# Mutating a nanobody against a YjcQ family protein

Target, a YjcQ family protein from Bacillota: MNRKRAMYALLREIERGNEPTFKDFGLTNEMFGEIVELAMNEKLIADAIVKRAGCGNKVIYVILSNAKITMRGLDYLEENSALKKAYKGVKEIISWIH

Starting nanobody (VHH), numbered sequentially: QVQLQESGGGLVQAGGSLRLSCAASGTISSFFAMGWYRQAPGKEREFVATIITGGYTNYADSVKGRFTISRDNAKNTVYLQMNSLKPEDTAVYYCAVGDNYLNEKSLRADYWGQGTQVTVSS

Here is the predicted structure of the unmutated complex.
């Protein structure tokens, strides 16, 4: 899975006001949660929730309903503008990142 | 596509119980989240309960301790056991399914049922 393309797709969809799911990315909840957490830790997005619980500290769910792109996230999209023409939208994410 | 068929609504006296069922059928046979919303006359649709793959549940505060959500993944069916019903529970109850988490702030279900009427008389 191409992590740079996955990050770009996540940020672009959040910037557009969409709420993509782990199935849109063809990922497990755990892998999708890791990408969302990375975006939050790098301050590219805000107000996403990745709920972890249990002995293995597994991802239980991801909530993007209040997620917002930050100014740093917008800079990330601009700095990676070469991906803009290649990214065709949510229905093409799986083929683009796998 | 997906079709949702609710059943189990009806008229019941306060303090009574009802059990709602919602069976999902169609080209998509599994959902991460299944749940229930309700809409009383003159009010906005509100979250009632959800259950996700793995069994985690969440409830609106107004129904905690009285309502229990469960699912049967083999049948693609979600249930809502409603006990100690109050007149305030009177509403049309809607089944909702999707791959987004369902909660009080989100009406982003992928598919909605047609609704089943629950009427609680005092």
């Amino acid at each position: 899975m191409n992590r740079k393309r996955a990050m770009y797709a996540l940020l672009r969809e959040i910037e557009r006001g969409n709420e993509p799911t782990f199935k849109d990315f063809g990922l497990t909840n755990e892998m999708f949660g890791e990408i969302v957490e990375l975006a939050m830790n790098e301050k590219l997005i805000a107000d996403a929730i990745v709920k972890r619980a249990g002995c293995g500290n597994k991802v239980i769910y991801v909530i993007l309903s209040n997620a917002k792109i930050t100014m740093r996230g917008l800079d990330y999209l601009e700095e990676n503008s070469a991906l803009k023409k290649a990214y065709k939208g949510v229905k093409e994410i799986i083929s683009w990142i796998h | 596509q997906v079709q949702l068929q609710e059943s189990g609504g009806g008229l019941v006296q306060a303090g009574g119980s009802l059990r709602l069922s919602c069976a999902a059928s169609g080209t998509i046979s599994s959902f991460f989240a299944m749940g229930w919303y309700r809409q009383a006359p003159g009010k906005e649709r509100e979250f009632v309960a959800t259950i996700i793959t793995g069994g985690y549940t969440n409830y609106a505060d107004s129904v905690k301790g009285r309502f229990t959500i469960s699912r049967d993944n083999a049948k693609n069916t979600v249930y809502l056991q409603m006990n100690s019903l109050k007149p305030e529970d009177t509403a049309v109850y809607y089944c909702a399914v999707g791959d987004n988490y369902l909660n009080e702030k989100s009406l982003r279900a992928d598919y909605w049922g047609q609704g089943t009427q629950v009427t609680v008389s005092s």

All structures here were generated by modelling, and their effects on binding were computed rather than measured.

## Y101F+R108K

The first candidate, Y101F+R108K, was a poorer predicted binder than the starting design. In the nanobody's CDR3, Y101 had rested against target Y61 and I63, while R108 formed a salt bridge with target E19. The mutations removed a hydroxyl and shortened the positive side chain. Although both were conservative, the complex could not be modelled reliably, leaving the responsible mutation unclear.

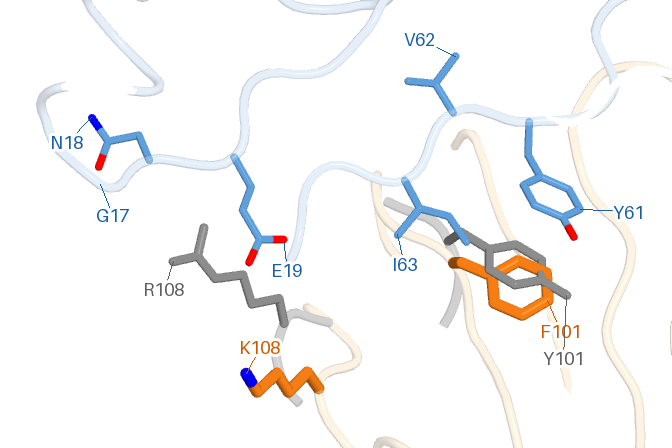
Y101F+R108K near target E19, Y61 and I63, with old side chains gray, new ones orange and target residues blue. Dashes in these pictures mark polar contacts in a single prediction; some don't hold up in repeat predictions, and the text doesn't count them.

## N100G+N103D

Predicted binding was reduced by N100G+N103D. Within CDR3, N100 had lain against target E19, and N103 only grazed target I63. No dependable pose emerged. Glycine may have loosened the loop, or aspartate may have been a poor neighbor for the hydrophobic isoleucine. The starting sequence remained the working design.

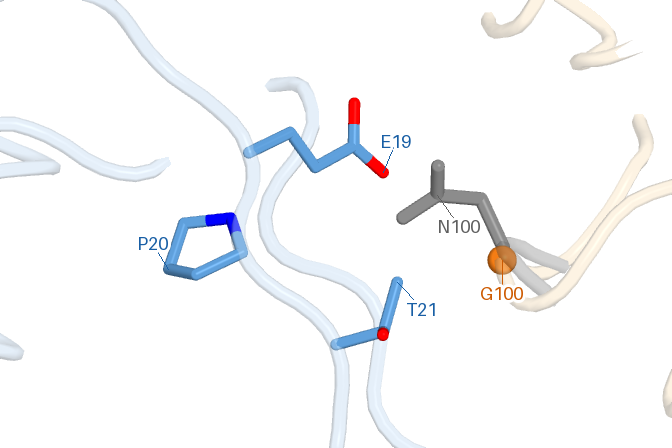
N100G laid onto the earlier pose, beside target E19, P20 and T21.

## I52K+R108K

I52K+R108K scored below the working design. The nanobody's I52, in CDR2, had made a hydrophobic contact with I60 on a target strand. Lysine would bring a charge to that nonpolar contact, a plausible cost, but R108K also altered the partner of target E19. The binding geometry was too uncertain to tell these effects apart.

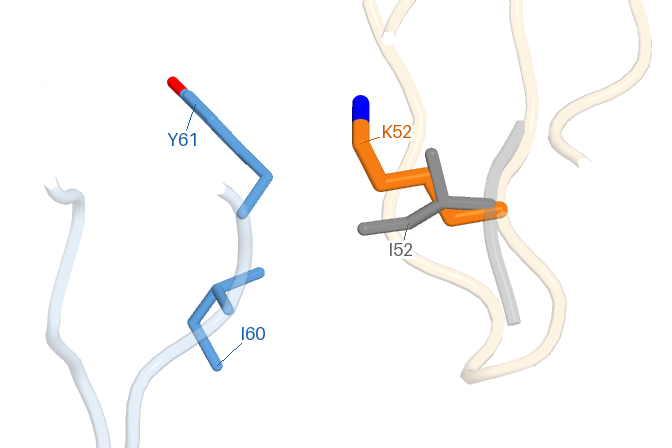
I52K placed on the earlier pose, near target I60 and Y61.

## N100G+S106N

The CDR3 pair N100G+S106N was computed to be unfavorable. The nanobody's S106 had no consistent contact to lose, whereas glycine again removed the side chain that met target E19. This candidate also lacked a trustworthy pose. Suspicion fell on N100G, though it was never tested alone.

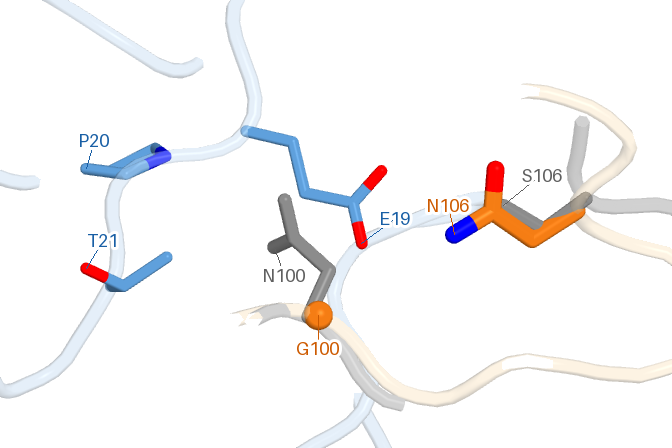
N100G+S106N superimposed on the earlier pose, with target E19, P20 and T21.

## D99Q+N100L

With D99Q+N100L, predicted binding was reduced. The nanobody's D99 had sat against target T21 and K23, forming a salt bridge with the lysine. Glutamine could not supply that negative charge, and leucine at 100 offered no polar group to target E19. Either loss might explain why no clear binding mode was found.

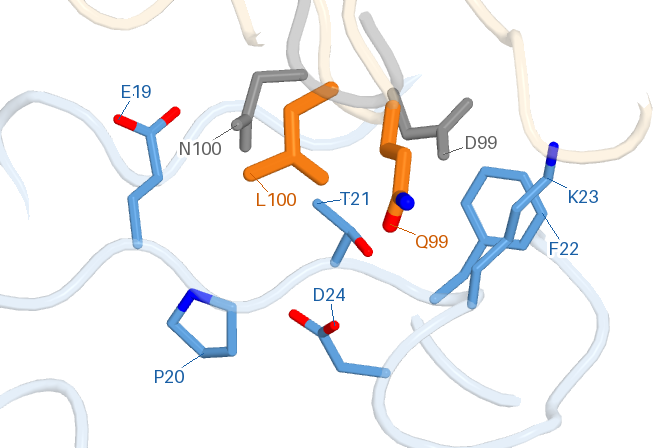
D99Q+N100L laid onto the earlier pose, near target E19, T21 and K23.

## F32L+Y56F

F32L+Y56F made a poorer predicted binder. The ring of F32, in CDR1, had bridged helical target residues F22 and N29 and strand residue Y61, while Y56 in CDR2 leaned on target I60. The candidate could not be placed with confidence. Leucine, smaller and not flat, may have filled the aromatic site poorly, although the hydroxyl lost at 56 could also have mattered.

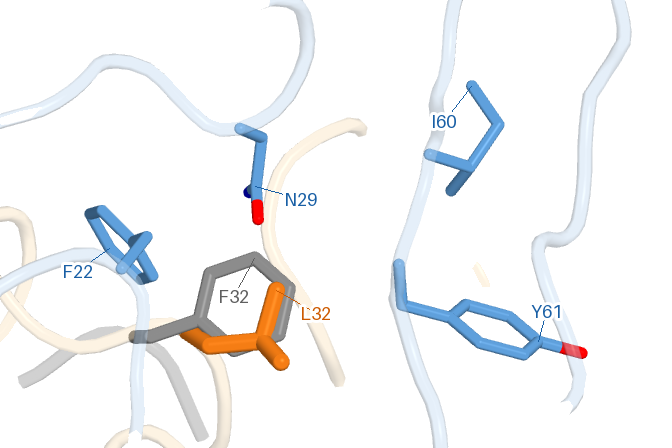
F32L among target F22, N29, I60 and Y61.

## F32L+Y56R

F32L+Y56R also scored below the working design. Besides removing the CDR1 ring that met target F22 and Y61, it substituted a flexible, charged side chain for the tyrosine beside target I60. The pose was again unresolved. Similar outcomes with such different residues at 56 hinted that F32L was a shared liability.

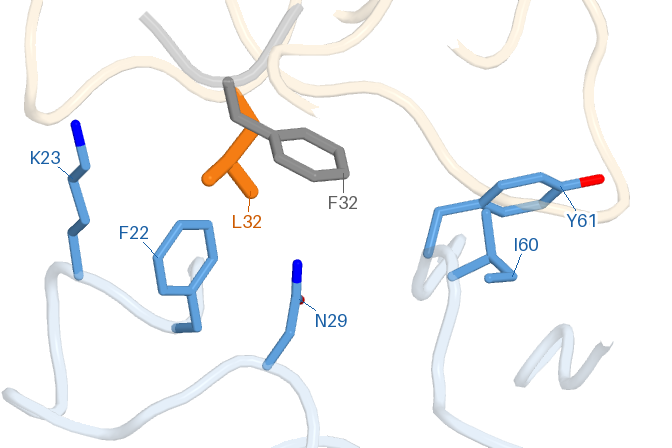
F32L superimposed on the earlier pose, near target F22, N29 and Y61.

## D99N+N100K

D99N+N100K was computed to be unfavorable. Asparagine kept roughly the shape of the nanobody's D99 but gave up the charge that paired with target K23. Lysine at 100 could in principle have complemented target E19, yet no reliable complex supported that idea. Any benefit may have been masked by losing the acid next door.

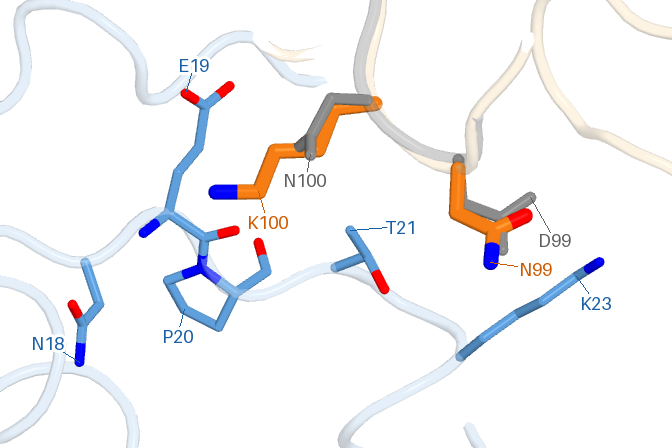
D99N+N100K placed on the earlier pose, beside target E19, T21 and K23.

## D99E+Y101W

Predicted binding was reduced for D99E+Y101W. Glutamate preserved the charge facing target K23 but extended its reach, while tryptophan enlarged the ring that had contacted target Y61 and I63. The modelling did not settle on a pose. Keeping both chemical classes was insufficient, perhaps because one of these sites had little spare room.

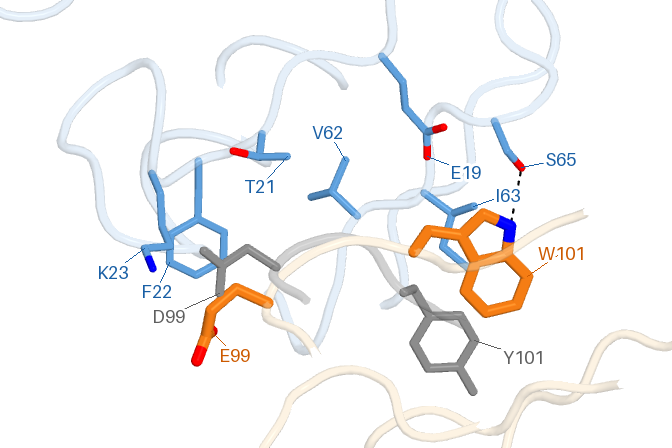
D99E+Y101W with target T21, K23, V62 and I63.

## F32Y+I52M

The F32Y+I52M candidate scored below the working design. It added a hydroxyl to the CDR1 ring near target F22, N29 and Y61, and replaced the branched CDR2 side chain against target I60 with a more flexible one. With the resulting interface uncertain, contacts could not explain the decline.

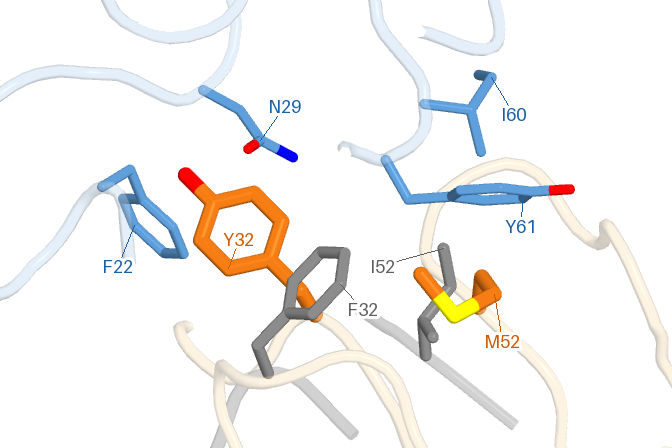
F32Y+I52M near target F22, N29, I60 and Y61.

## F32L+N103H

F32L+N103H was a poorer predicted binder. Histidine offered more surface where the nanobody's N103 had only brushed target I63, but leucine again removed the ring against target F22, N29 and Y61. Like the other F32L candidates, this one had no dependable pose, so it revealed little about histidine itself.

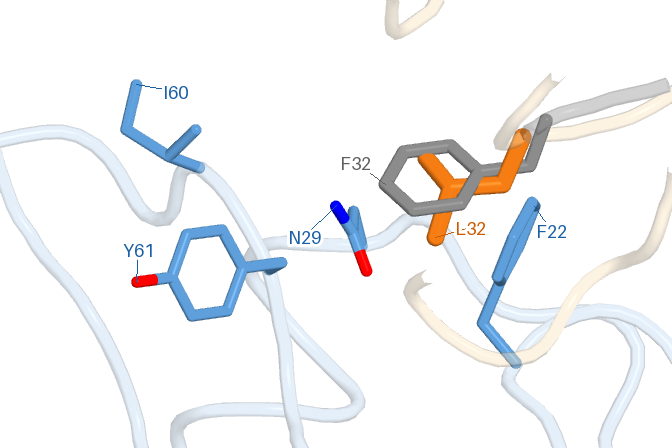
F32L beside target F22, N29 and Y61.

## F31W+Y101R

F31W+Y101R was computed to be unfavorable. The nanobody's F31, in CDR1, had made only glancing contact with target K23, and tryptophan added bulk there. Arginine at 101 put a charge where a ring had covered target Y61 and I63. That mismatch seemed a likely cost, but no credible pose was available to check it. The working design was still the starting sequence.

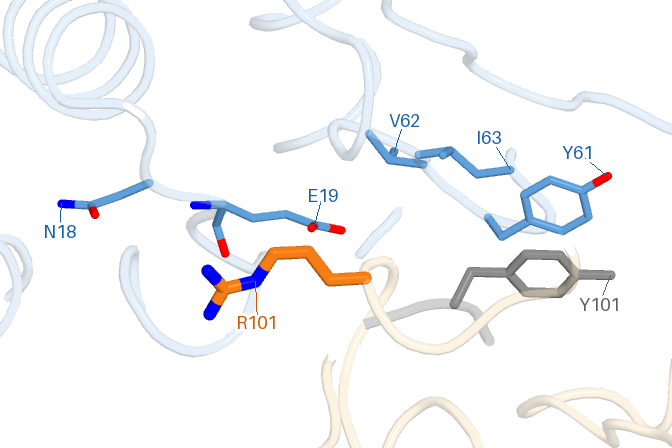
Y101R laid onto the earlier pose, near target E19, Y61 and I63.

## N100R+N103H

Predicted binding was greatly improved by N100R+N103H, which became the working design. Where the nanobody's N100 had simply touched target E19, R100 lay along both E19 and T21 and hydrogen-bonded to the E19 backbone. H103 turned a marginal contact with target I63 into real packing.

Arginine's length and hydrogen-bond donors plausibly suited this acidic target loop, while histidine's ring gave the isoleucine a broader surface to meet. Neither mutation could be credited alone. Unlike the earlier N100K and N103H candidates, this one retained both D99 and F32, which may have allowed the new side chains to help.

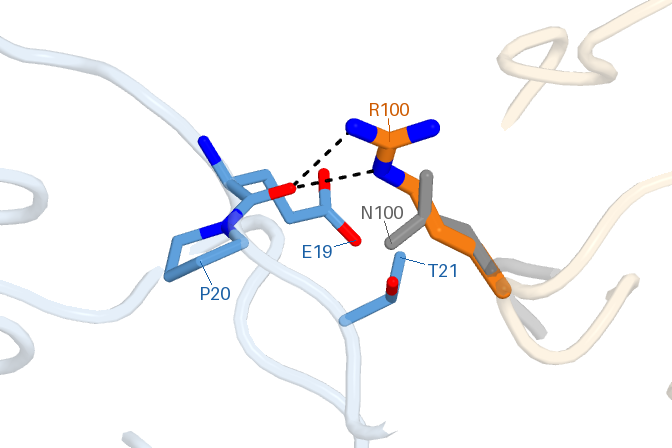
N100R alongside target E19, P20 and T21.

## S30A+R108Q

S30A+R108Q left predicted binding essentially unchanged and was not carried forward. In CDR1, A30 kept the hydrogen bond that S30 had made to target K23, because it came from the nanobody's backbone. Q108 lost the salt bridge to target E19 and retained only a faint contact. That bridge therefore appeared dispensable in this background, perhaps because R100 now engaged the same glutamate.

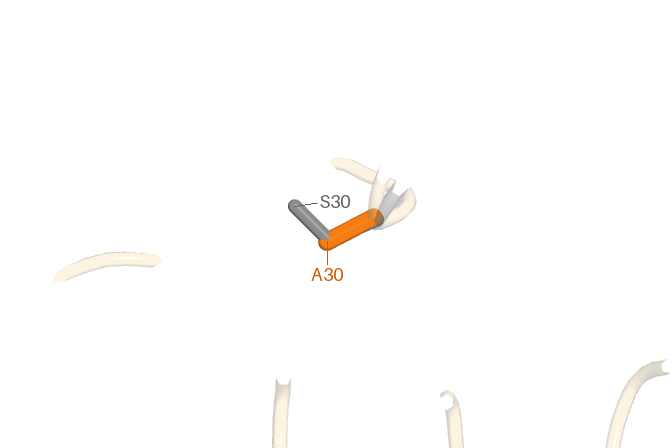
S30A, with no target residue close enough to draw.

## A33S+L102F

A33S+L102F scored above the working design and replaced it. Neither position, 33 in CDR1 or 102 in CDR3, contacted the target consistently before or after, so contacts did not explain the gain. Both adjoined interface residues of the nanobody and might have influenced loop shape, but that was conjecture.

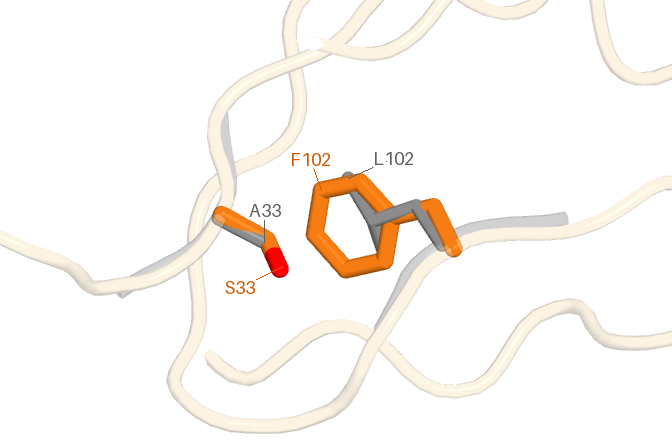
A33S+L102F, with no target residue within drawing range.

## Y56F+D99N

Y56F+D99N was a much poorer predicted binder than the working design and was dropped. The nanobody's Y56 by now contacted target I60 and Y61, and D99 still formed its salt bridge with target K23. Removing the hydroxyl and the charge left no reliable pose, even with R100 and H103 present. Loss of the salt bridge would fit the other neutral substitutions at 99, although Y56F had also appeared in an unfavorable pair.

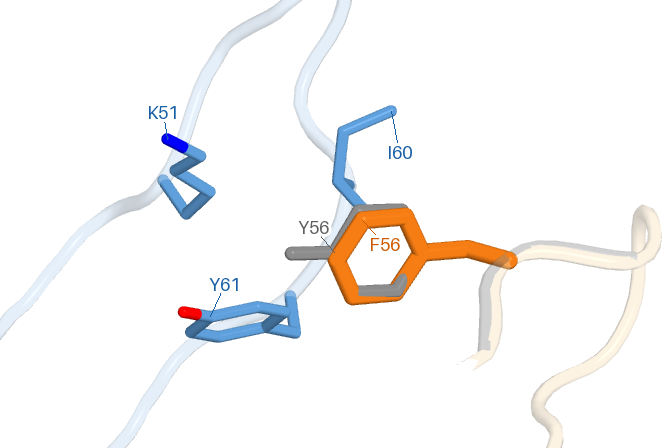
Y56F superimposed on the earlier pose, near target K51, I60 and Y61.

## F32Y+Y101I

F32Y+Y101I was computed to be unfavorable and was not kept. The nanobody's Y32 stayed against target F22 and N29 and gained hydrogen bonds to N29 and the I60 backbone, but lost contact with Y61. I101 still met target Y61 and I63, while S30 lost its backbone hydrogen bond to target K23. The new polar contacts may have come at the price of a displaced CDR1, or isoleucine may have covered the strand less well than tyrosine.

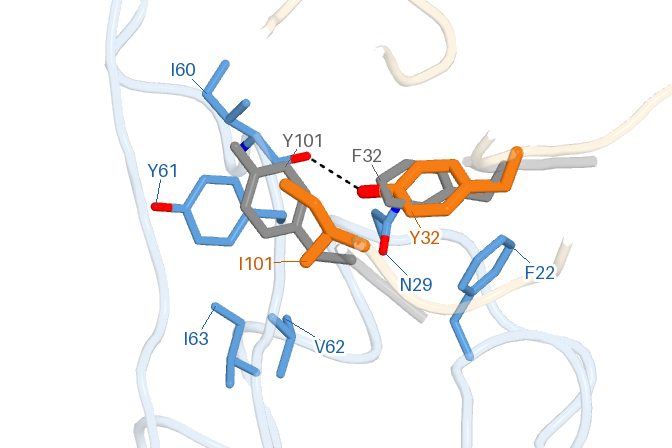
F32Y+Y101I with target F22, N29, I60, Y61 and I63.

## M34S+N58D

Predicted binding was improved by M34S+N58D, and both mutations were kept. One shrank a CDR1 side chain and the other added a negative charge in CDR2. Neither position had a persistent target contact in either version, so the contacts offered no explanation.

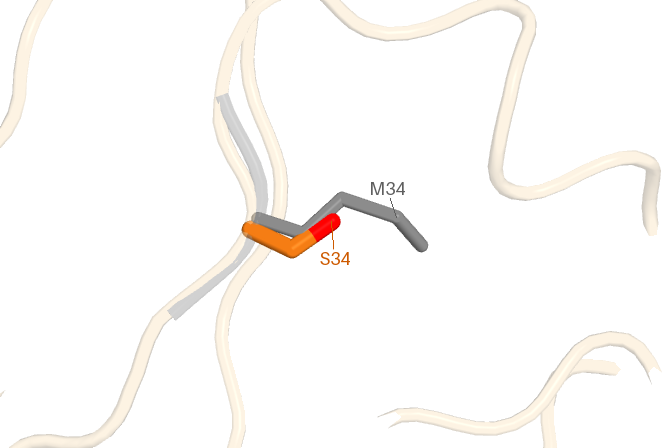
M34S, with no target residue near enough to show.

## The final design and the target's preferences

The best design carried A33S+M34S+N58D+N100R+L102F+N103H and was a far better predicted binder than the start, with a confidently modelled interface.

Final sequence: QVQLQESGGGLVQAGGSLRLSCAASGTISSFFSSGWYRQAPGKEREFVATIITGGYTDYADSVKGRFTISRDNAKNTVYLQMNSLKPEDTAVYYCAVGDRYFHEKSLRADYWGQGTQVTVSS

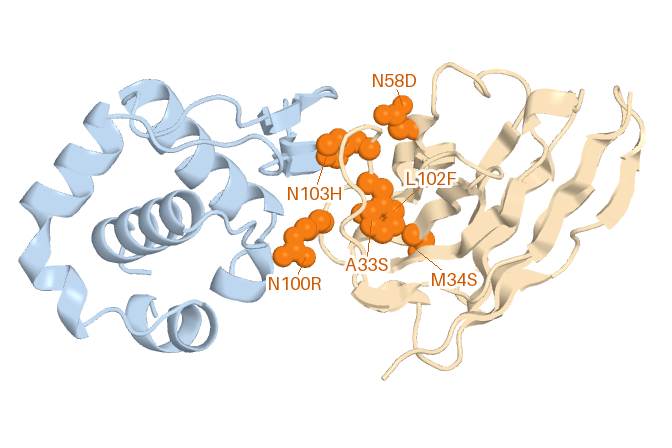
The final complex, with the target pale blue, the nanobody pale orange and side chains that differ from the start as orange spheres.

On the target's polar patch, the predictions favored aspartate at nanobody position 99, paired with target K23, and arginine at 100, lying along target E19 and T21. In the final model R100 also formed a salt bridge with E19. R108 did too, but appeared less important, and position 30 contributed through its backbone.

On the more hydrophobic surface, they favored phenylalanine at nanobody position 32 against target F22, N29 and Y61, with I52 and Y56 covering target I60 and Y101 covering target Y61 and I63. Histidine at 103 suited the edge of this surface, meeting target I63 and, in the final model, hydrogen-bonding to target S65. The mutations at 33, 34, 58 and 102 came with predicted gains despite making no steady contact.

The predictions argued against neutralizing or lengthening the nanobody's D99, replacing F32, putting glycine at 100, or introducing charges at 52, 56 or 101. Because every mutation was tested in a pair, these preferences were firmest where a pattern recurred, as it did for F32 and D99.